# Reading a nanobody interface on a putative bacterial endonuclease, one substitution at a time

The target here is a putative endonuclease from bacteria, possibly a single domain of the full protein. The binder is a nanobody of 121 residues. Nothing below was measured: the structures are models, and each ranking reflects how favourably a model judged the interface.

Target: MKTSYVYILTNKYRTTFYIGITSELTKRIAEHQLGKGSLFTAKYNLKYLIYYEEFLDIQQAIKREKQLKSWKKDWKIDLVKKKNPELKTIELI

Starting nanobody: QVQLVESGGRLVQTGGSLRLSCAASGDTFKDLEMGWFRQAPGKEREFVAAIDIGSNETYYADSVAGRFTISRDNAKNTVALQMNSLKPEDTAIYYCAAERENIRGGSKHYWGQGTQVTVSS

Modelled complex:
Amino acid sequence: MKTSYVYILTNKYRTTFYIGITSELTKRIAEHQLGKGSLFTAKYNLKYLIYYEEFLDIQQAIKREKQLKSWKKDWKIDLVKKKNPELKTIELI
Amino acid sequence: QVQLVESGGRLVQTGGSLRLSCAASGDTFKDLEMGWFRQAPGKEREFVAAIDIGSNETYYADSVAGRFTISRDNAKNTVALQMNSLKPEDTAIYYCAAERENIRGGSKHYWGQGTQVTVSS
Repeated sequence: MKTSYVYILTNKYRTTFYIGITSELTKRIAEHQLGKGSLFTAKYNLKYLIYYEEFLDIQQAIKREKQLKSWKKDWKIDLVKKKNPELKTIELI
Repeated sequence: QVQLVESGGRLVQTGGSLRLSCAASGDTFKDLEMGWFRQAPGKEREFVAAIDIGSNETYYADSVAGRFTISRDNAKNTVALQMNSLKPEDTAIYYCAAERENIRGGSKHYWGQGTQVTVSS
């Protein structure tokens, strides 16, 4: 079974948001937290997971990632707040 | 898949301005995060500025904030770095970099060949 995830990272102050996509959510988030996730996210301390969506269809995940990347910041915040009103960090096991 | 070509590096005086350009060819431009790193002789390569092409969000190293501006031109598939109030410590080879997330894990990274910027006292 191939599960794909679209996820949102933020910084300490919740002022900047990064949209990512992965088939290995726990591993990918751990990489970001260790500063090994990407060239740019490490430099911005974008390491706090606040939202994700699960997909069984990889093409739907890709479509969703592109959609979220095109959104205004406020729209991303509104989406997250529906399930995570205080923008709290989600801890994965 | 993605090829990056920098241009615009040259010798300038302290206090001067310079504009670097990076042309991206290959894969979909809007899916990239792009930016600039620099490396002075005997030093580690350091982050300068980045832009998420899709969202137009921009980011700067503290050492250049307020002096440098990164921007995109989606029609030309280019990213530019406007460098103002240049100082001798800005002397370095400037590298254009691009990154896209790999759904199967990690990220794919692309680097240009670099363009020399020299700021004379």

Nanobody numbers run straight along the chain shown, so they won't match the usual antibody schemes.

## How the starting design sits

The nanobody's CDR2 and framework lie over a greasy stretch of target helix. Its Phe47 covers the target's Phe40, Lys43 and Tyr44, Ala50 touches Phe40 and Tyr44, and Tyr59 rests on Thr16 and Tyr44. Glu33 and Phe37 also lean on Phe40, while His109 and Trp111 cover the target's Leu39.

CDR3 reaches the more polar side. Glu101 hydrogen-bonds to the target's Tyr7 and Tyr18 and forms a salt bridge with Arg28. Ile103 packs against Ile21, Thr22 and Ile58, and its backbone pairs with that of Ser23. Glu99 sits by Ser38 and Leu39.

Each trial below changed the best design so far, which I'll call the parent.

## Around Leu39, Phe40 and Tyr44

Trial 1 combined Gly35Ile/Ile53Ser/Ser107Pro, in CDR1, CDR2 and CDR3 respectively. Predicted binding was stronger than for the start, so all three were carried forward. Gly35 had only grazed the target's Phe40, whereas Ile35 packed on Leu39. Ile53 had no steady contact, and Ser53 made only a slight one with Lys69. Ser107 gave up a side-chain hydrogen bond to the backbone of Gly37, and Pro107 packed on Arg28, Gly37 and Ser38 instead. Nearby, the nanobody's Glu33 left Phe40 and formed a salt bridge with Lys69, Tyr59 gained Phe40, and Phe37 and Phe47 lost it. More nonpolar surface against Leu39 may have helped, but the three changes came together and can't be ranked individually.

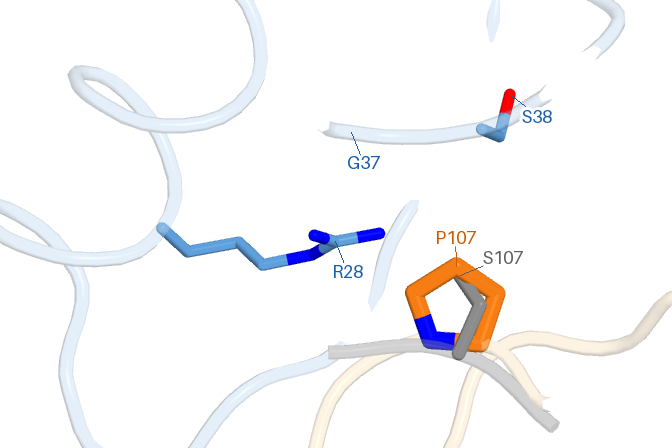
Close-up of Ser107Pro with the target's Arg28, Gly37 and Ser38; the old side chain is gray, the new one orange and the target's residues blue. These views use one predicted model apiece and draw its polar contacts as dashes; the text follows the consensus of the predictions, so the two can differ.

Trial 2 was Tyr59Asp, in CDR2. It was a far poorer predicted binder, and the parent stayed. Tyr59 had been lying against the target's Phe40 and Tyr44. The model could not place Asp59 with confidence, so there are no new contacts to read. A likely reason is that a short, charged side chain is a bad match for two aromatic rings.

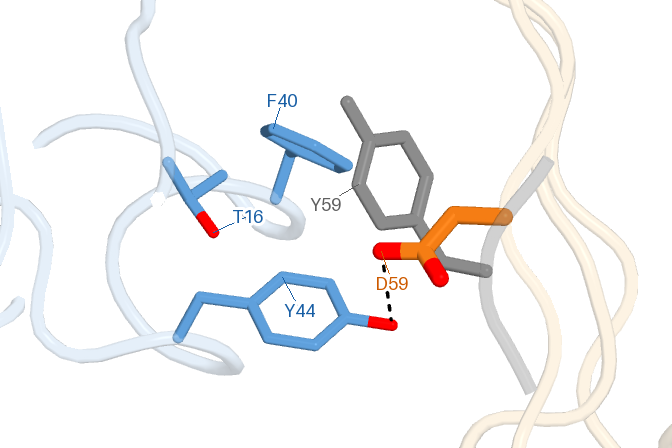
Close-up of Tyr59Asp with the target's Thr16, Phe40 and Tyr44.

## CDR3 against the strands and Arg28

Trial 3 joined Glu99Phe/Glu101Trp/Ile103Ser, all in CDR3. The variant ranked far lower and was dropped. In the parent, Glu99 packed on the target's Ser38 and Leu39 and its side chain hydrogen-bonded to the backbone of Leu39 and Phe40. Glu101 bonded to Tyr7 and Tyr18, packed on Gly20 and Ile21, and paired with Arg28. Ile103 filled the space by Ile21, Thr22 and Ile58. None of the three replacements was placed reliably. The set removed two acids and a nonpolar side chain at once, which plausibly cost both charge pairing and packing, though the shares can't be separated.

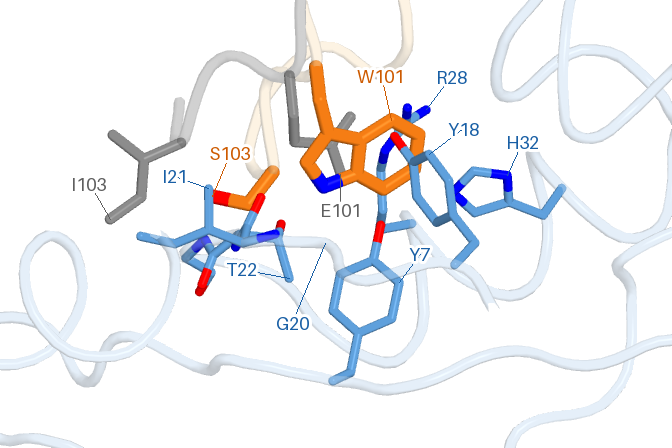
Close-up of Glu101Trp and Ile103Ser, the variant laid onto the earlier design's pose, with the target's Tyr7, Tyr18, Gly20, Ile21, Thr22, Ser23, Arg28 and His32.

## The CDR1 and CDR2 face

Trial 4 was Ile35Thr, in CDR1. The modelled interaction became far weaker, so Ile35 stayed. It had been packing on the target's Leu39, and the model gave no dependable position for Thr35. Threonine is smaller and more polar than isoleucine, which probably suits a leucine neighbour less well. That is a modest change for so large a drop, and the contacts don't account for all of it.

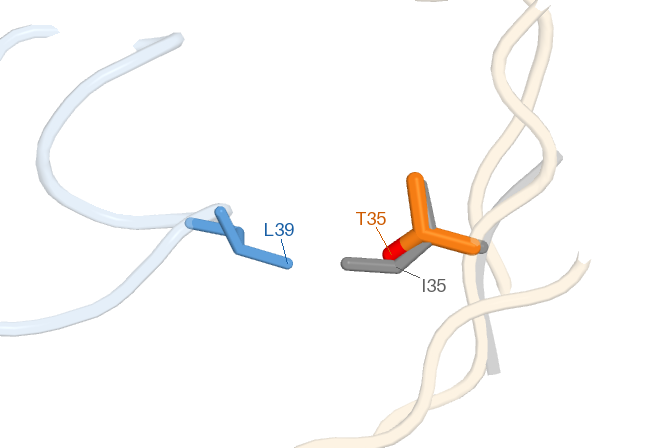
Close-up of Ile35Thr with the target's Leu39.

Trial 5 was Ser55Asn, in CDR2. It was expected to be a stronger binder than the parent, and Asn55 was carried forward. Ser55 had met the target through a backbone-to-backbone hydrogen bond with Lys69. With asparagine, the side chain itself hydrogen-bonded to the backbone of the target's Trp71. The longer amide side chain probably offers a polar reach that serine lacks.

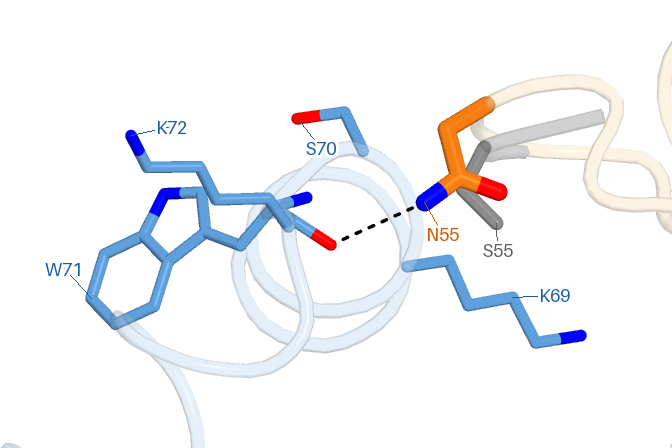
Close-up of Ser55Asn with the target's Lys69, Ser70, Trp71 and Lys72.

Trial 6 was Asp52Met, also in CDR2. It ranked far higher, a large gain, and became the new parent. Asp52 had no steady contact with the target, while Met52 packed on Phe40, and the neighbouring Ala50 now touched Phe40 as well. The simplest inference is that a long nonpolar side chain suits an exposed phenylalanine better than a charged one does.

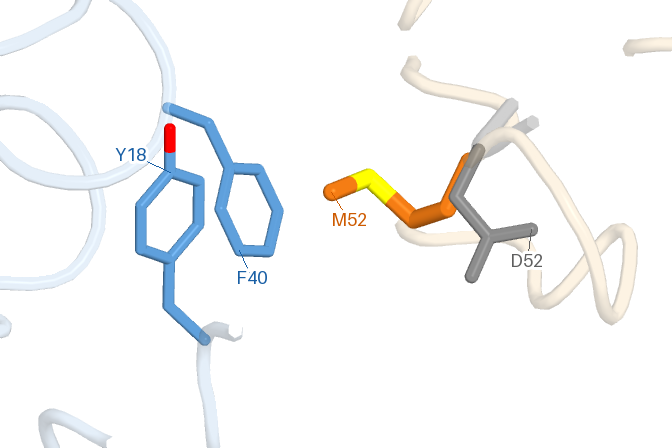
Close-up of Asp52Met with the target's Tyr18 and Phe40.

## Charge and packing in CDR3

Trial 7 was Glu101Gln. Predicted binding was weaker, a clear step down though not a collapse, and Glu101 was kept. The glutamate had bonded to the target's Tyr7 and Tyr18, packed on Tyr18, Gly20 and Ile21, and paired with Arg28. Gln101 held on to Tyr18 alone. Glutamine is close to glutamate in size but carries no charge, so losing the salt bridge with Arg28 is a reasonable explanation. Two contacts elsewhere also went: Ala50 on Phe40, and the Glu99 side chain's bond to the backbone of Phe40.

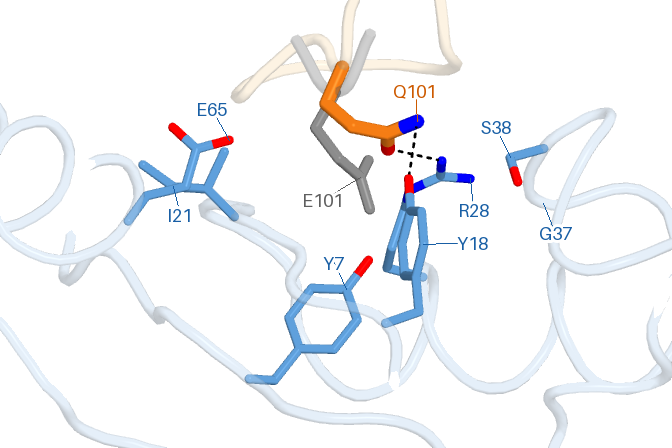
Close-up of Glu101Gln with the target's Tyr7, Tyr18, Ile21, Arg28, Gly37, Ser38 and Glu65.

Trial 8 put Glu99Gly/Ile103Gln/Lys108Arg together. This was a far poorer predicted binder than the parent and went no further. Gly99 lost every steady contact that Glu99 had made with Ser38, Leu39 and Phe40. Gln103 still packed on the target's Ile21, Thr22, Ser23 and Ile58 and added a hydrogen bond to Ser4, but the bond from residue 103's backbone to Ser23 was gone. Lys108 had been idle, whereas Arg108 packed on Arg28, placing two positive charges close together. The salt bridge between the nanobody's Glu33 and Lys69 also disappeared. Small gains by Met52 on Tyr18 and by His109 on Ser38 and the backbone of Leu39 did not make up for this. Lost acid contacts and the added like charge both fit the drop, but the trial doesn't say which mattered more.

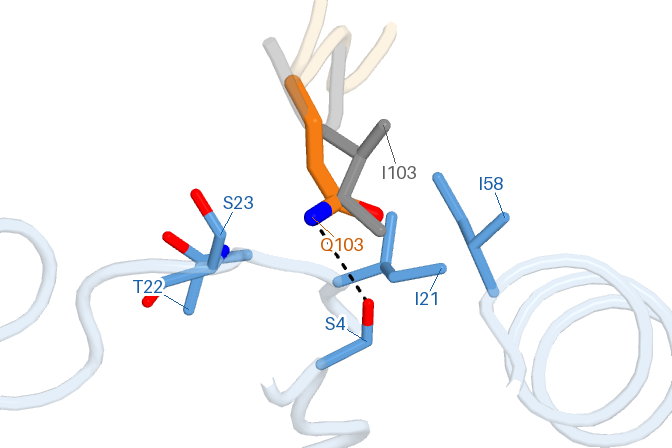
Close-up of Ile103Gln with the target's Ser4, Ile21, Thr22, Ser23 and Ile58.

## Positions 52 and 109

Trial 9 was Met52Ser. The modelled interaction was far weaker, and Met52 stayed. It had packed on the target's Phe40, and Ser52 found no steady partner. Ala50 lost Phe40 too, and Tyr59 lost Thr16, while Pro107 gained Arg28. Serine is small and polar, so it probably leaves the phenylalanine poorly covered.

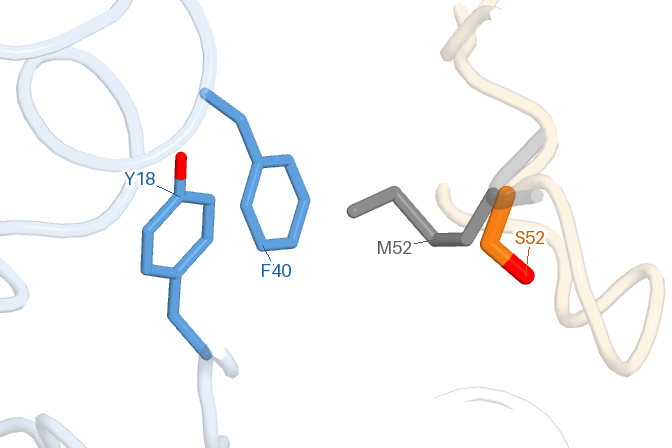
Close-up of Met52Ser with the target's Tyr18 and Phe40.

Trial 10 was His109Asn, in CDR3. It ranked level with the parent, which was kept. Histidine and asparagine both packed on the target's Leu39, and nothing else of note moved. With the same contact preserved, an unchanged prediction is unsurprising.

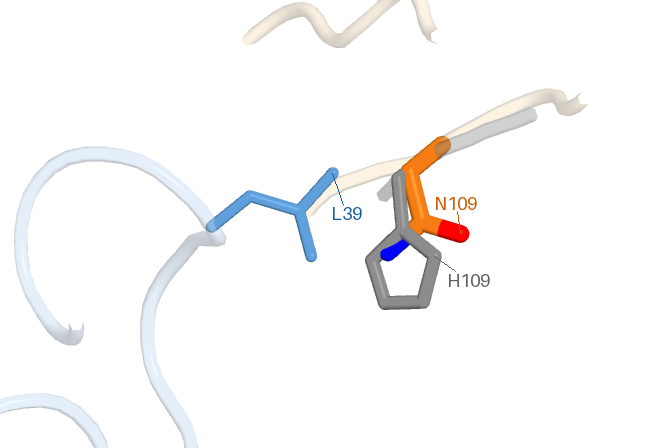
Close-up of His109Asn with the target's Leu39.

## CDR1 and CDR2 beside the lysines

Trial 11 joined Ala50Tyr/Asn55Glu/Glu99Lys. The variant was expected to be a far weaker binder, and the parent remained. Ala50 had touched the target's Phe40. Asn55 had paired backbone to backbone with Lys69, packed on Ser70 and bonded through its side chain to the backbone of Trp71. Glu99 had its usual place by Ser38, Leu39 and Phe40. All three new residues were left without a trustworthy position. Bulk at 50 and a reversed charge at 99 may both have hurt, but nothing here isolates either, or the change at 55.

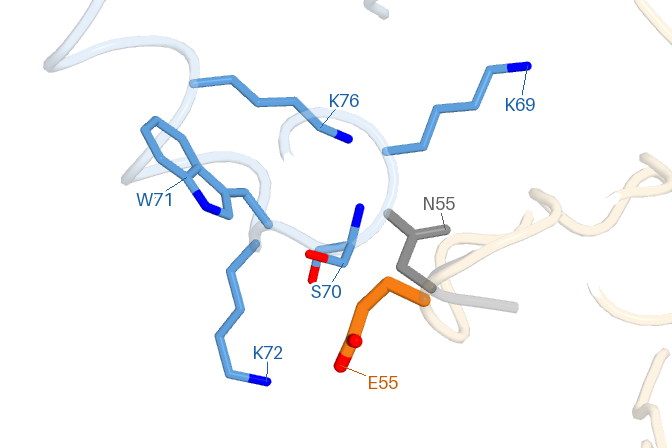
Close-up of Asn55Glu with the target's Lys69, Ser70, Trp71, Lys72 and Lys76.

Trial 12 was Asp31Gln/Met52Val/Glu101Thr. It ranked far lower than the parent and was set aside. Asp31, in CDR1, had formed a salt bridge with the target's Lys66, while Gln31 merely packed against it. Val52 still reached Phe40. Thr101 kept only Ile21 from the whole set of contacts that Glu101 had made. Ala50 also lost Phe40, and the Glu99 side chain exchanged a bond to the backbone of Phe40 for one to Ser38. Two negative charges facing basic residues were removed together, the likeliest source of the loss, though Val52 can't be cleared of blame.

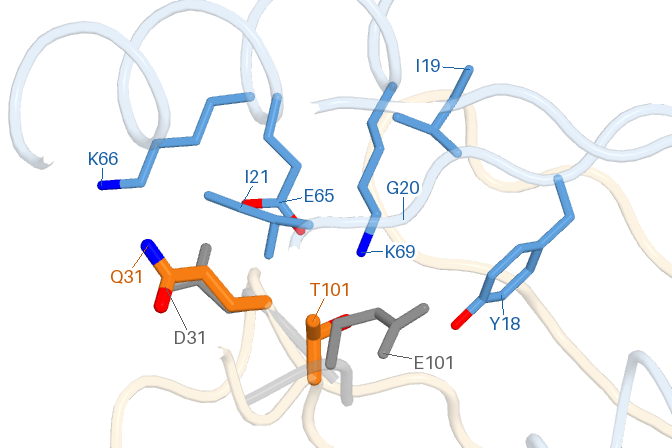
Close-up of Glu101Thr and Asp31Gln with the target's Tyr18, Ile19, Gly20, Ile21, Glu65, Lys66 and Lys69.

Trial 13 was Asp31Asn/Gly54Arg/Tyr59Gly. Predicted binding was far weaker, and none of the three was kept. The parent had Asp31 paired with the target's Lys66, Gly54 just grazing Lys69 and Ser70, and Tyr59 against Thr16, Phe40 and Tyr44. No replacement was positioned with any confidence. Tyr59Gly removes an entire aromatic side chain, and Gly54Arg brings positive charge towards lysines, so both are plausible contributors alongside the lost acid.

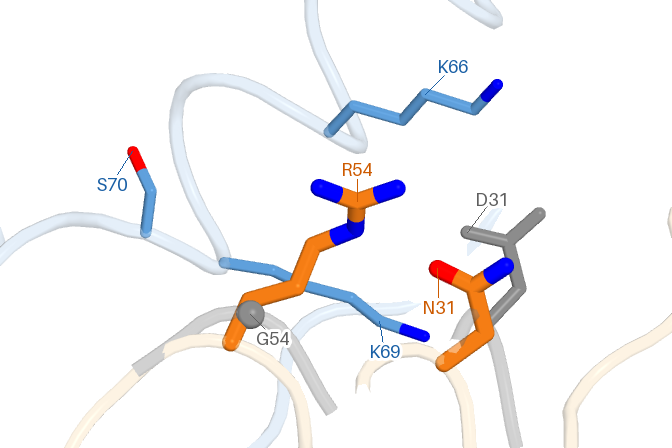
Close-up of Gly54Arg and Asp31Asn with the target's Lys66, Lys69 and Ser70.

## Position 109 again, then Tyr59 and Lys30

Trial 14 was His109Thr. The prediction came out about even with the parent, which was retained. Thr109 still packed on the target's Leu39, although the Glu99 side chain lost its bond to the backbone of Phe40. The position seems to tolerate different polar side chains as long as Leu39 stays covered.

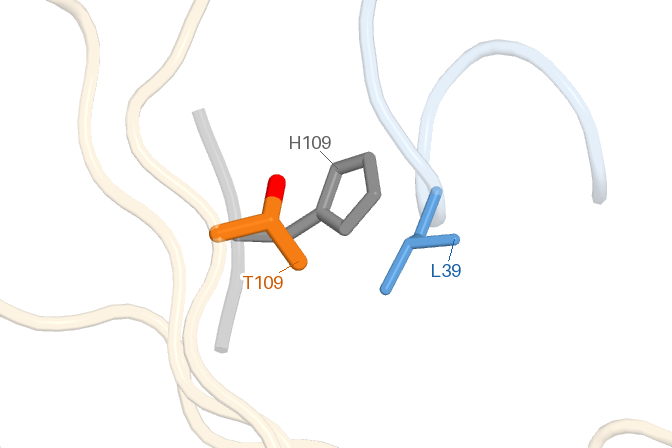
Close-up of His109Thr with the target's Leu39.

Trial 15 was Tyr59Met. It proved a far poorer predicted binder, and Tyr59 was kept. Met59 still packed on the target's Phe40 and Tyr44 but lost Thr16. Glu99 again lost its bond to the backbone of Phe40, and Pro107 gained Arg28. Methionine is nonpolar but not aromatic, so an aromatic ring may be what this spot favours. The surviving contacts alone would not have predicted so big a fall.

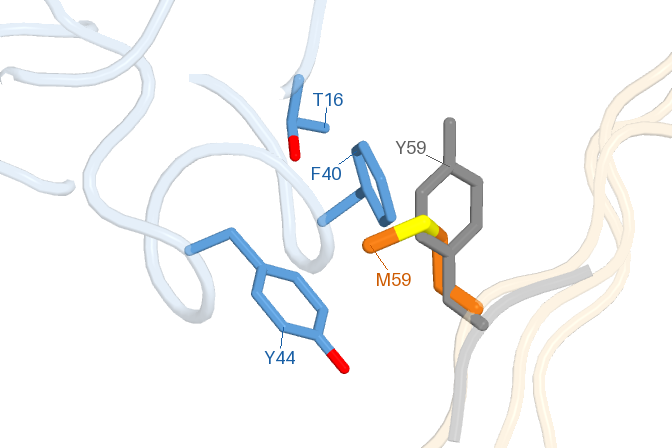
Close-up of Tyr59Met with the target's Thr16, Phe40 and Tyr44.

Trial 16 was Lys30Gln, in CDR1. There was no real difference in predicted binding, and the parent stood. Lys30 had sat near the target's Lys66, positive beside positive, and Gln30 made no steady contact. Relieving that mild repulsion would be expected to help a little, but no benefit showed.

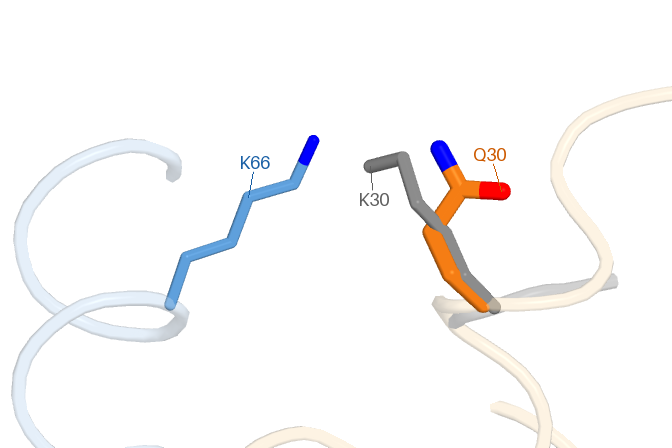
Close-up of Lys30Gln with the target's Lys66.

## The final design

The best design overall is the one from trial 6. It carries Gly35Ile/Asp52Met/Ile53Ser/Ser55Asn/Ser107Pro relative to the start, and it is a far better predicted binder than the start.

Final nanobody: QVQLVESGGRLVQTGGSLRLSCAASGDTFKDLEMIWFRQAPGKEREFVAAIMSGNNETYYADSVAGRFTISRDNAKNTVALQMNSLKPEDTAIYYCAAERENIRGGPKHYWGQGTQVTVSS

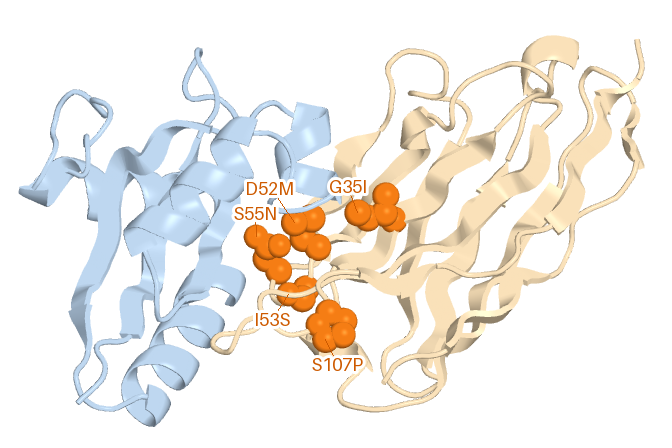
The whole final complex, with the target pale blue, the nanobody pale orange, and the side chains that differ from the start shown as orange spheres.

## What this target wants from a binder

The predictions favour nonpolar and aromatic cover over the target's Leu39, Phe40 and Tyr44. At nanobody position 52, methionine did far better than aspartate or serine. Valine was tried only in a losing combination, so it remains open. Position 59 favours tyrosine: aspartate and methionine each failed alone, and glycine failed in company. Position 35 favours isoleucine over threonine, while glycine was replaced only as part of a winning set.

Basic residues on the target call for acids on the binder. Glu101, facing Arg28, Tyr7 and Tyr18, is the best supported, since even glutamine was predicted to be weaker. Asp31 opposite Lys66 and Glu99 beside Leu39 look worth keeping, but their replacements were tested only in groups. The same caution applies to Ile103 beside Ile21 and Ile58.

Asparagine at 55 is favoured over serine, with its side chain meeting the backbone of Trp71. Positions 109 and 30 look forgiving: histidine, asparagine and threonine were equivalent at the first, lysine and glutamine at the second.

The predictions advise against putting small polar or charged side chains over Phe40 and against giving up the acid that faces Arg28. Extra positive charge near Arg28 or the lysines is also a doubtful choice, though it was tried only alongside other changes.